Student: The target is an NAD(P)H-binding protein from Lactococcus: MKIFIVGSTGRVGKSLLKSLSTTDYQIYAGARKVEQVPQYNNVKAVHFDVDWTPEEMAKQLHGIDAIINVSGSGGKSLLKVDLYGAVKLMQAAEKAEVKRFILLSTIFLFNQKNGLVPALMH

The starting nanobody, numbered sequentially along its chain, is: QVQLVESGGGSVQAGGSLRLSCAASGYTDSILFMAWFRQAPGKGDERVAVIETGDGYTNYADSVKGRFTISQDNAKNTVYLQMNSLKPEDTALYYCASLSLEDLFNNALNWGQGTQVTVSS

Folding the sequences together gives this model.
Amino acid sequence: MKIFIVGSTGRVGKSLLKSLSTTDYQIYAGARKVEQVPQYNNVKAVHFDVDWTPEEMAKQLHGIDAIINVSGSGGKSLLKVDLYGAVKLMQAAEKAEVKRFILLSTIFLFNQKNGLVPALMH
Amino acid sequence: QVQLVESGGGSVQAGGSLRLSCAASGYTDSILFMAWFRQAPGKGDERVAVIETGDGYTNYADSVKGRFTISQDNAKNTVYLQMNSLKPEDTALYYCASLSLEDLFNNALNWGQGTQVTVSS
Repeated sequence: MKIFIVGSTGRVGKSLLKSLSTTDYQIYAGARKVEQVPQYNNVKAVHFDVDWTPEEMAKQLHGIDAIINVSGSGGKSLLKVDLYGAVKLMQAAEKAEVKRFILLSTIFLFNQKNGLVPALMH
Repeated sequence: QVQLVESGGGSVQAGGSLRLSCAASGYTDSILFMAWFRQAPGKGDERVAVIETGDGYTNYADSVKGRFTISQDNAKNTVYLQMNSLKPEDTALYYCASLSLEDLFNNALNWGQGTQVTVSS
């Protein structure tokens, strides 16, 4: 299973990569500065910029099974969703035919015991 | 699978303190986050506090900042919620939640059963 991480050099991204480093998954860590990505045996750093167009992003996403977006989550608040950035990345995922897209922020914002489960990206 | 068991709830007068515990068992090695939620009568769930188990980063709802502290004991797979200066509006059923790698792929939190906190004026 090939997983692309957006936000790999942030606080949450680095923690996620450490947890994923113990799995059999093949991890592609998107970063503006690939040298800042922690080195693990199953993690490949990939040049990636959230300010690119969806078409430019999609070139790096072909063959990816799932995208996990943790960008903007570790800096200030898990309560906010960057809707513009999320929509752009979803457009890129659609162009690259990526079937699974996960936003960490929506899991904590919309996932409630007695409420609706977030299903924004299925 | 992760099972979560809350404890430490009870009744206390306003201004008092309680400490909640949430013990995690099962496949705990890949837990990324632990959280406390609460549900007051007639309200939806409120996220109270979150802790990132890796580096200990914490985040709080504005309603509890300065009064509540989330902490962890990784050797026991347990998180705590220290609740000080309790107010009647803190009366709620408090739930522990976890997010593991498996939960992340399922786009869902894992929930405990809850522990009741009642604050009398």

Tutor: Every structure and binding outcome here is predicted from a modeled interface rather than measured.

Student: The first candidate is Y57V/L109A. Binder Tyr57 in CDR2 rests against target Arg11, and binder Leu109 in CDR3 against target Ile107, Phe108 and Asn111. What happens?

Tutor: It is expected to be a weaker binder than the starting design, which stays. No reliable pose emerges. Smaller side chains may sacrifice packing, but neither replacement can be blamed alone.

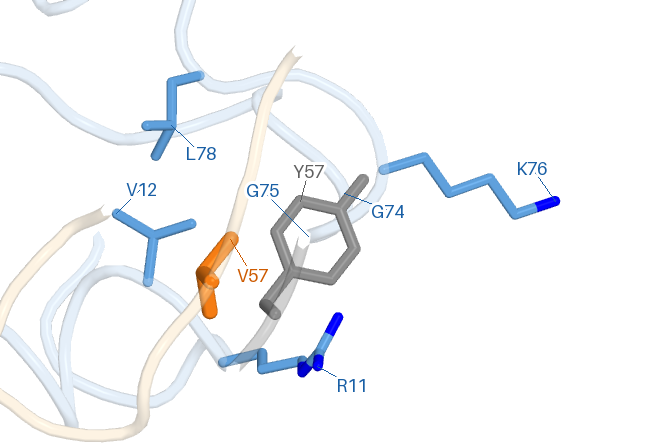
Y57V near target Arg11 and Leu78, with the old side chain gray, the new one orange and target residues blue. Dashes in these pictures mark polar contacts in a single prediction; the text counts only contacts that most of the models share.

Student: What about L99A/L101Q in CDR3? Binder Leu99 touches target Ile107 and Phe108, while binder Leu101 touches target Ser19 and Leu20.

Tutor: The pair is predicted to be harmful and is dropped. Its placement is uncertain, though shrinking one leucine and making the other polar could cost hydrophobic contact.

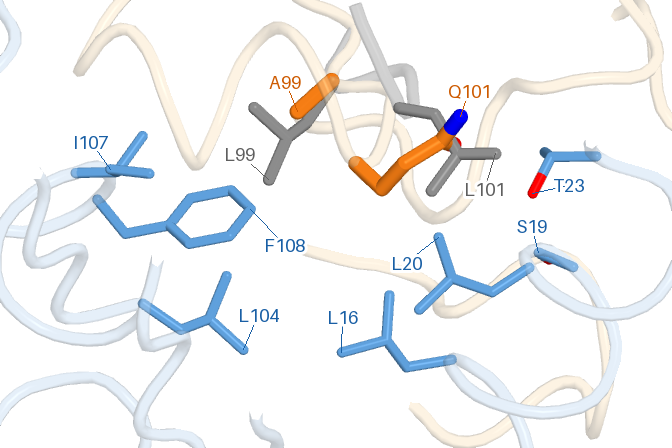
L99A/L101Q laid onto the earlier pose, near target Ser19, Leu20, Ile107 and Phe108.

Student: And E52F/N106S? Binder Glu52 in CDR2 grazes target Arg11, Val12 and Ser15, and binder Asn106 in CDR3 has no lasting contact.

Tutor: This is predicted to be harmless but no improvement, so the starting design stays. Phe52 packs against target Val12 and Ser15, and the pose shifts. Binder Asp55 and Asn59 gain hydrogen bonds while binder Leu99 and Phe105 lose some packing, so the effects may cancel.

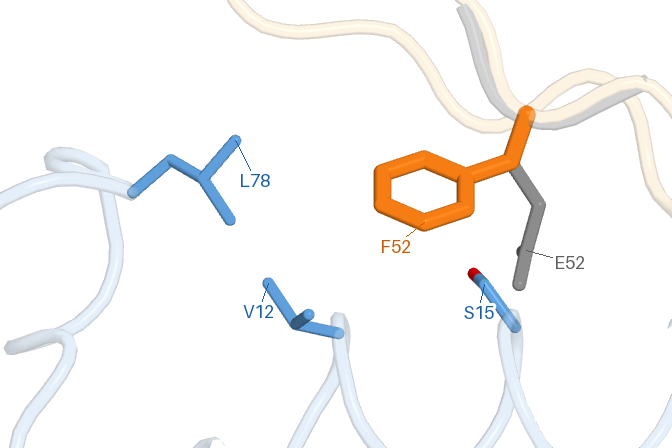
E52F near target Val12, Ser15 and Leu78, with the old binder laid onto the new pose.

Student: L99F enlarges the leucine beside target Ile107 and Phe108. How does it fare?

Tutor: It is expected to be a weaker binder and is set aside. There is no dependable pose to explain why, although the ring may fit this space poorly.

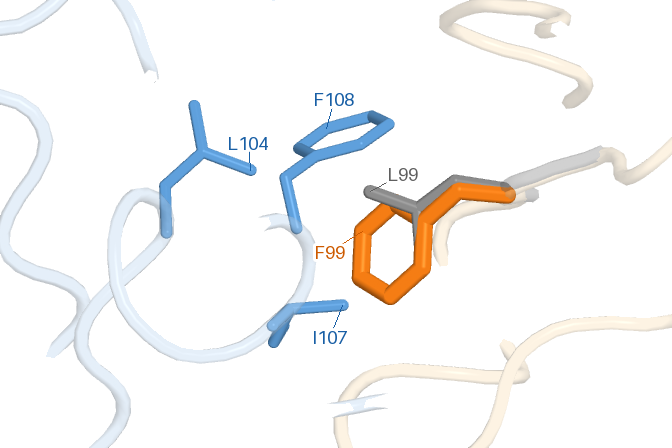
L99F laid onto the earlier pose, near target Leu104, Ile107 and Phe108.

Student: What of N107T/A108G in CDR3? Binder Asn107 makes a backbone hydrogen bond with target Asn111, which binder Ala108 only brushes.

Tutor: Together they are predicted to be harmful, and neither is kept. The pose is unresolved. Threonine's branching or glycine's flexibility might disturb the loop.

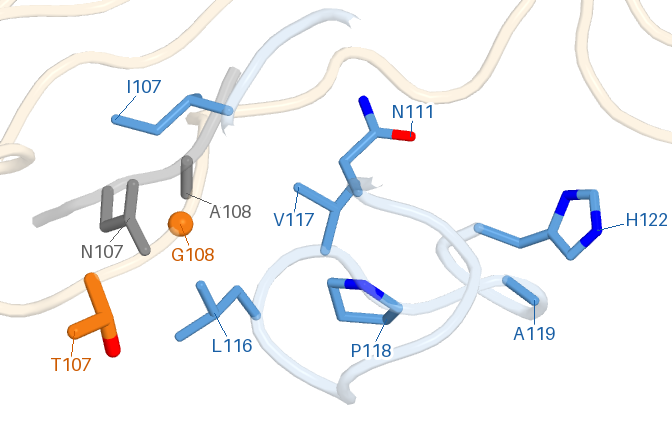
N107T/A108G near target Ile107, Asn111 and His122.

Student: L99T puts threonine where leucine meets target Ile107 and Phe108. What follows?

Tutor: A weaker binder is expected, with no trustworthy pose, so leucine stays. Taken with the phenylalanine result, this suggests the site prefers both leucine's shape and its nonpolar character.

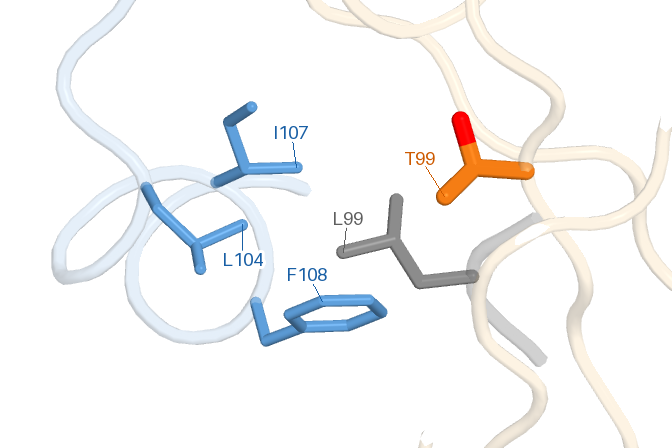
L99T near target Leu104, Ile107 and Phe108.

Student: And N107E, replacing the asparagine that has the backbone hydrogen bond to target Asn111?

Tutor: This candidate is expected to be a stronger binder and becomes the best design so far. Glu107 keeps that bond, forms a salt bridge with target Arg100 and lies against target Ile102. Elsewhere, packing is gained on target Val12, Leu16 and Leu20, though binder Leu99 loses target Ile107. Glutamate's length and negative charge probably let it pair with the arginine.

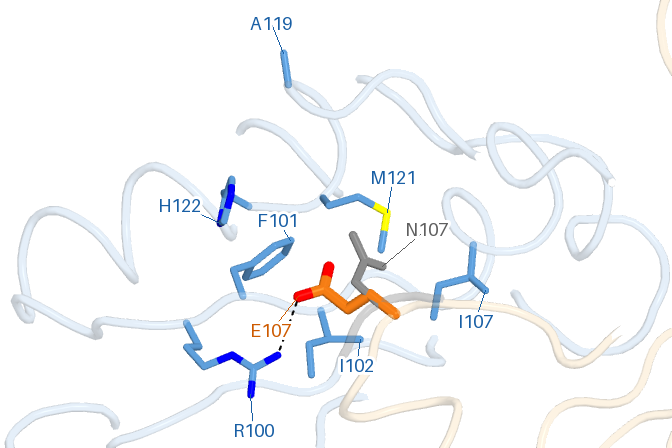
N107E near target Arg100, Ile102 and His122.

Student: What does L104I/L109K do in CDR3? Binder Leu104 contacts target Leu16, Ile68 and Ile102, and binder Leu109 covers target Ile107, Phe108 and Asn111.

Tutor: It is predicted to be very harmful and is discarded. No convincing pose is available. Lysine may bring charge into a hydrophobic patch, and isoleucine may pack differently, but their effects cannot be separated.

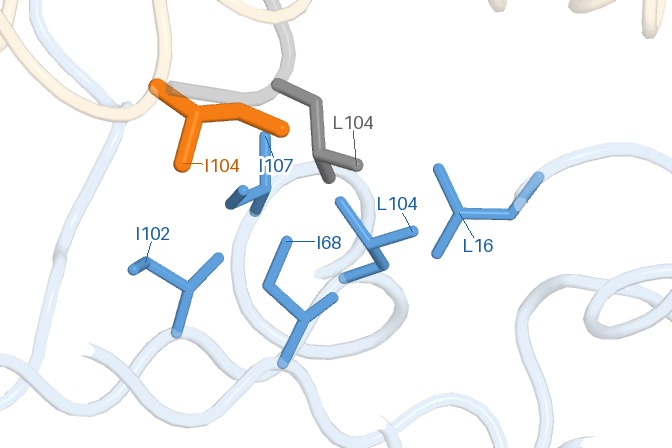
L104I near target Leu16, Ile68 and Ile102.

Student: How about L101P, where the leucine now touches target Leu20?

Tutor: It is predicted to be harmless, without benefit, so leucine stays. Pro101 meets target Leu16 and Ser19 instead, while other binder residues lose packing on target Leu20, Gly74 and Gly75. The compact ring may offer enough contact to compensate.

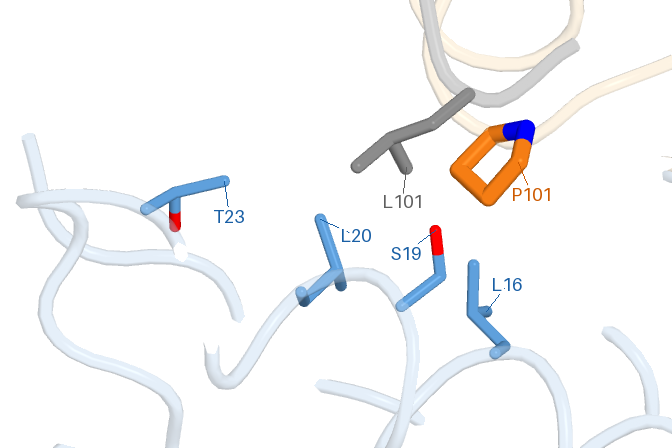
L101P near target Leu16, Ser19 and Leu20.

Student: In the best design so far, binder Tyr57 lies against target Arg11, Gly74 and Gly75. What does Y57L do?

Tutor: That replacement is predicted to be helpful and is carried forward with N107E. Leu57 retains target Arg11 and reaches target Leu78. Binder Asn59 moves its packing and hydrogen bond from target Gly75 to Leu78, and binder Val50 gains target Leu79. Leucine seems to help CDR2 settle against these two hydrophobic residues.

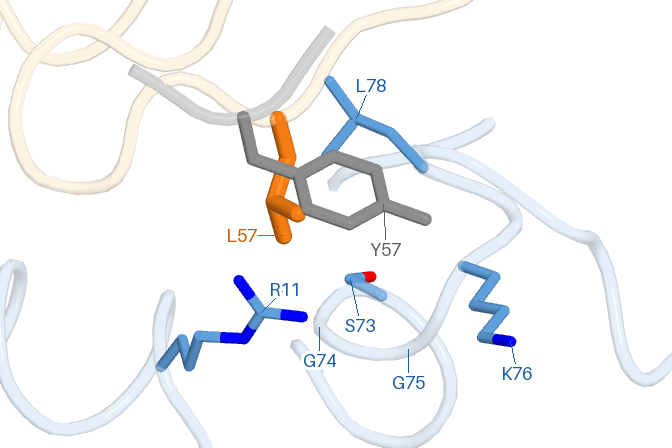
Y57L near target Arg11, Gly74, Gly75 and Leu78.

Student: And E102V? Binder Glu102 in CDR3 has no consistent target partner.

Tutor: Predicted binding is about the same, and the replacement is not kept. Valine finds no partner either, which probably explains why it matters so little.

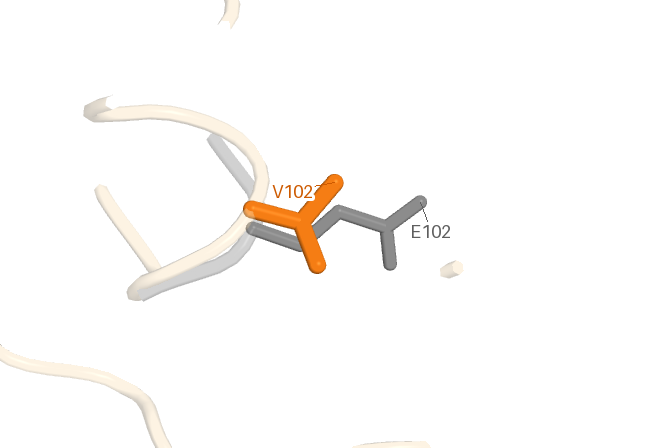
E102V, with no target residue close enough to be drawn.

Student: What about E107V? Binder Glu107 now pairs with target Arg100, touches target Ile102 and Ile107, and hydrogen-bonds to target Asn111 and His122.

Tutor: The candidate is expected to be a weaker binder, so glutamate stays. Of those partners, Val107 keeps only target Ile107. A short nonpolar side chain apparently cannot make up for the lost salt bridge and hydrogen bonds.

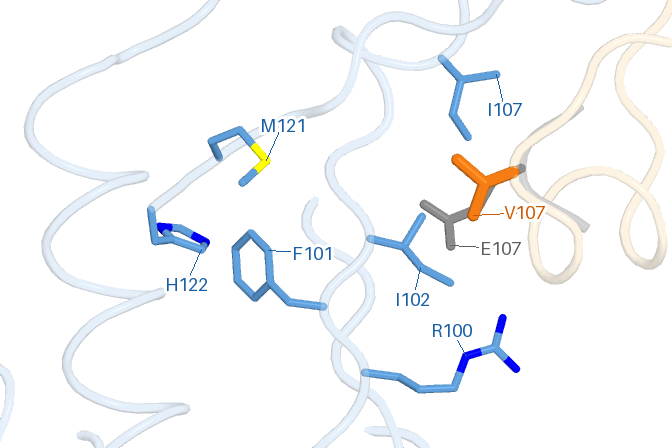
E107V near target Arg100, Ile102, Ile107 and His122.

Student: L101W puts tryptophan where leucine rests on target Leu20. What is the prediction?

Tutor: It is predicted to be harmful and is dropped. Trp101 reaches target Leu20, Thr23 and Tyr25, and packing on target Leu16 grows, but binder Phe105 loses Tyr25. The bulky ring may compete with a neighbor that already uses that surface well.

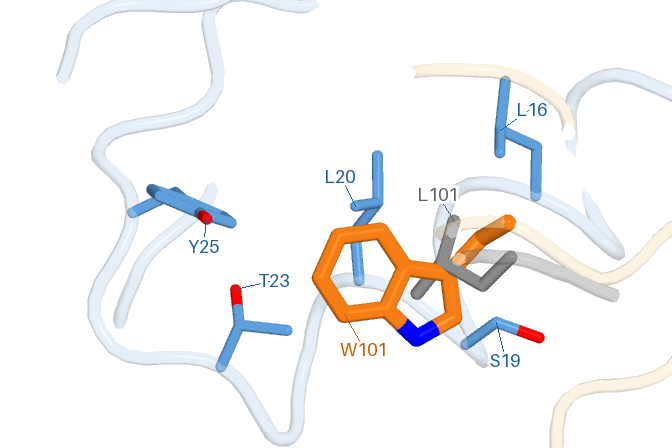
L101W near target Leu20, Thr23 and Tyr25.

Student: And L32I/E107Q? Binder Leu32 in CDR1 skims target Leu16 and Ser19, while binder Glu107 holds the salt bridge to target Arg100.

Tutor: This is expected to be a weaker binder than the best design so far, which stays. Ile32 skims the same residues. Gln107 touches target Ile102 and Met121 and keeps the backbone bond, but loses target Arg100, Ile107 and His122. The missing charge is a likely cause, though the pair does not isolate it.

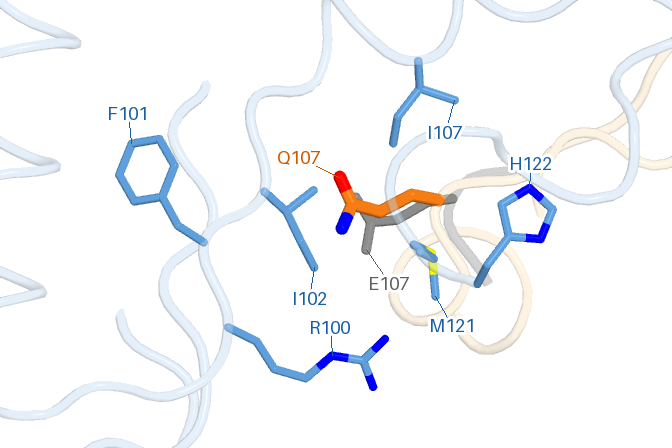
E107Q near target Arg100, Ile102 and Met121.

Student: How does E52L/N106R fare? Binder Glu52 now hydrogen-bonds to target Ser15, and binder Asn106 still lacks a stable contact.

Tutor: It is expected to be a stronger binder, and both replacements are carried forward. Leu52 sits against target Arg11, Val12 and Ser15, while Arg106 finds no regular partner. Binder Leu32 gains packing on target Leu16, and binder Phe33 on target Leu79. Leucine may suit this helix without the CDR3 losses seen in the Phe52 candidate, but neither replacement earns the credit alone.

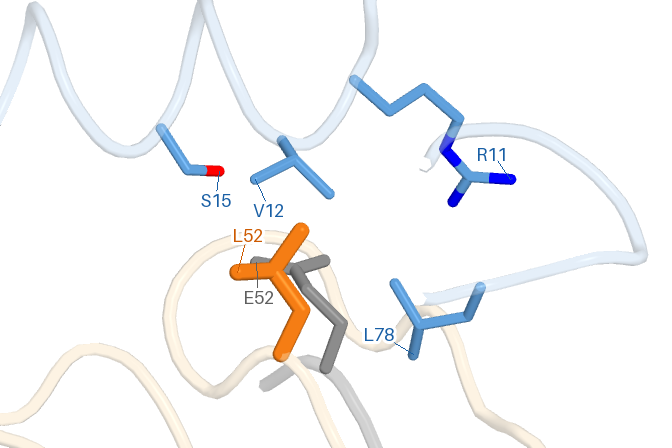
E52L near target Arg11, Val12 and Ser15.

Student: What about A108I? Binder Ala108 lightly touches target Ile107 and Asn111.

Tutor: A much weaker binder is expected, so alanine stays. Ile108 only brushes target Asn111. Binder Leu99 regains target Ile107, but binder Glu107 loses its salt bridge and binder Phe33 loses target Leu79. The extra bulk probably shifts the loop, pulling the neighboring glutamate away from target Arg100.

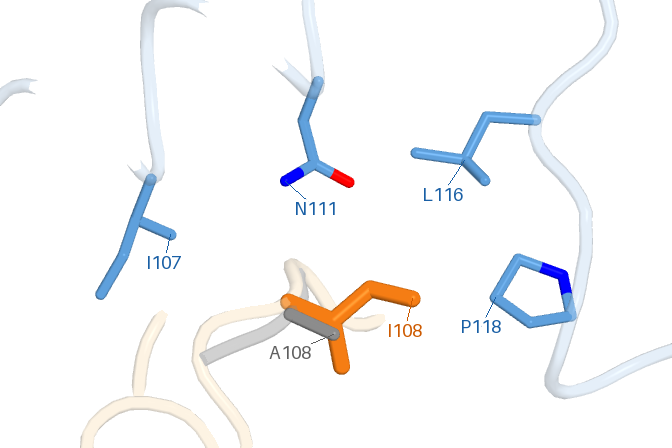
A108I near target Ile107, Asn111, Leu116 and Pro118.

Student: Which design is best overall?

Tutor: E52L/Y57L/N106R/N107E is expected to be a much stronger binder than the start, and its interface is modeled with confidence: QVQLVESGGGSVQAGGSLRLSCAASGYTDSILFMAWFRQAPGKGDERVAVILTGDGLTNYADSVKGRFTISQDNAKNTVYLQMNSLKPEDTALYYCASLSLEDLFREALNWGQGTQVTVSS

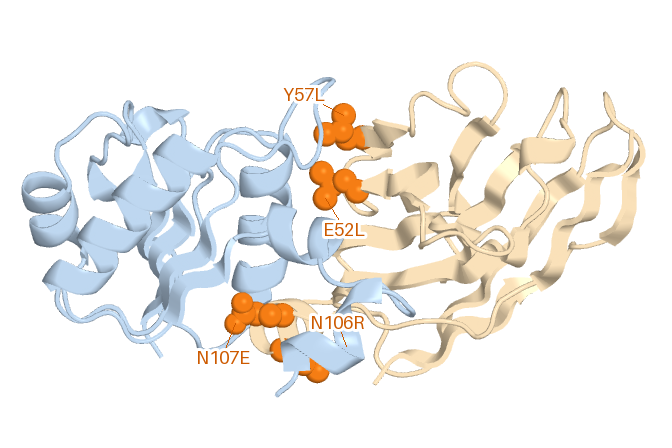
The final complex, with the target pale blue, the binder pale orange and side chains that differ from the start as orange spheres.

Student: What does this target want from a binder?

Tutor: The predictions favor fitted hydrophobic packing with well-placed negative charges. In CDR3, that means Glu107 facing target Arg100, with a small alanine at binder position 108. They favor keeping binder Leu99 and Leu109 against target Phe108, binder Leu101 against target Leu20, and binder Leu104 against target Ile68 and Ile102. In CDR2, they favor Leu57 beside target Leu78 and Leu52 beside target Val12. The evidence for binder positions 52, 104 and 109 comes only from paired replacements.

Binder Phe33 and Phe105 supply broad aromatic packing, binder Asp55 pairs with target Arg11, and framework Asp45, Tyr95 and Trp111 hold the target loop around Lys113, though no candidate varies these.

The predictions argue against removing the charge at binder position 107, putting isoleucine at 108 or tryptophan at 101, and swapping Leu99 for a ring or a small polar residue. A new contact seems most useful when the important contacts around it survive.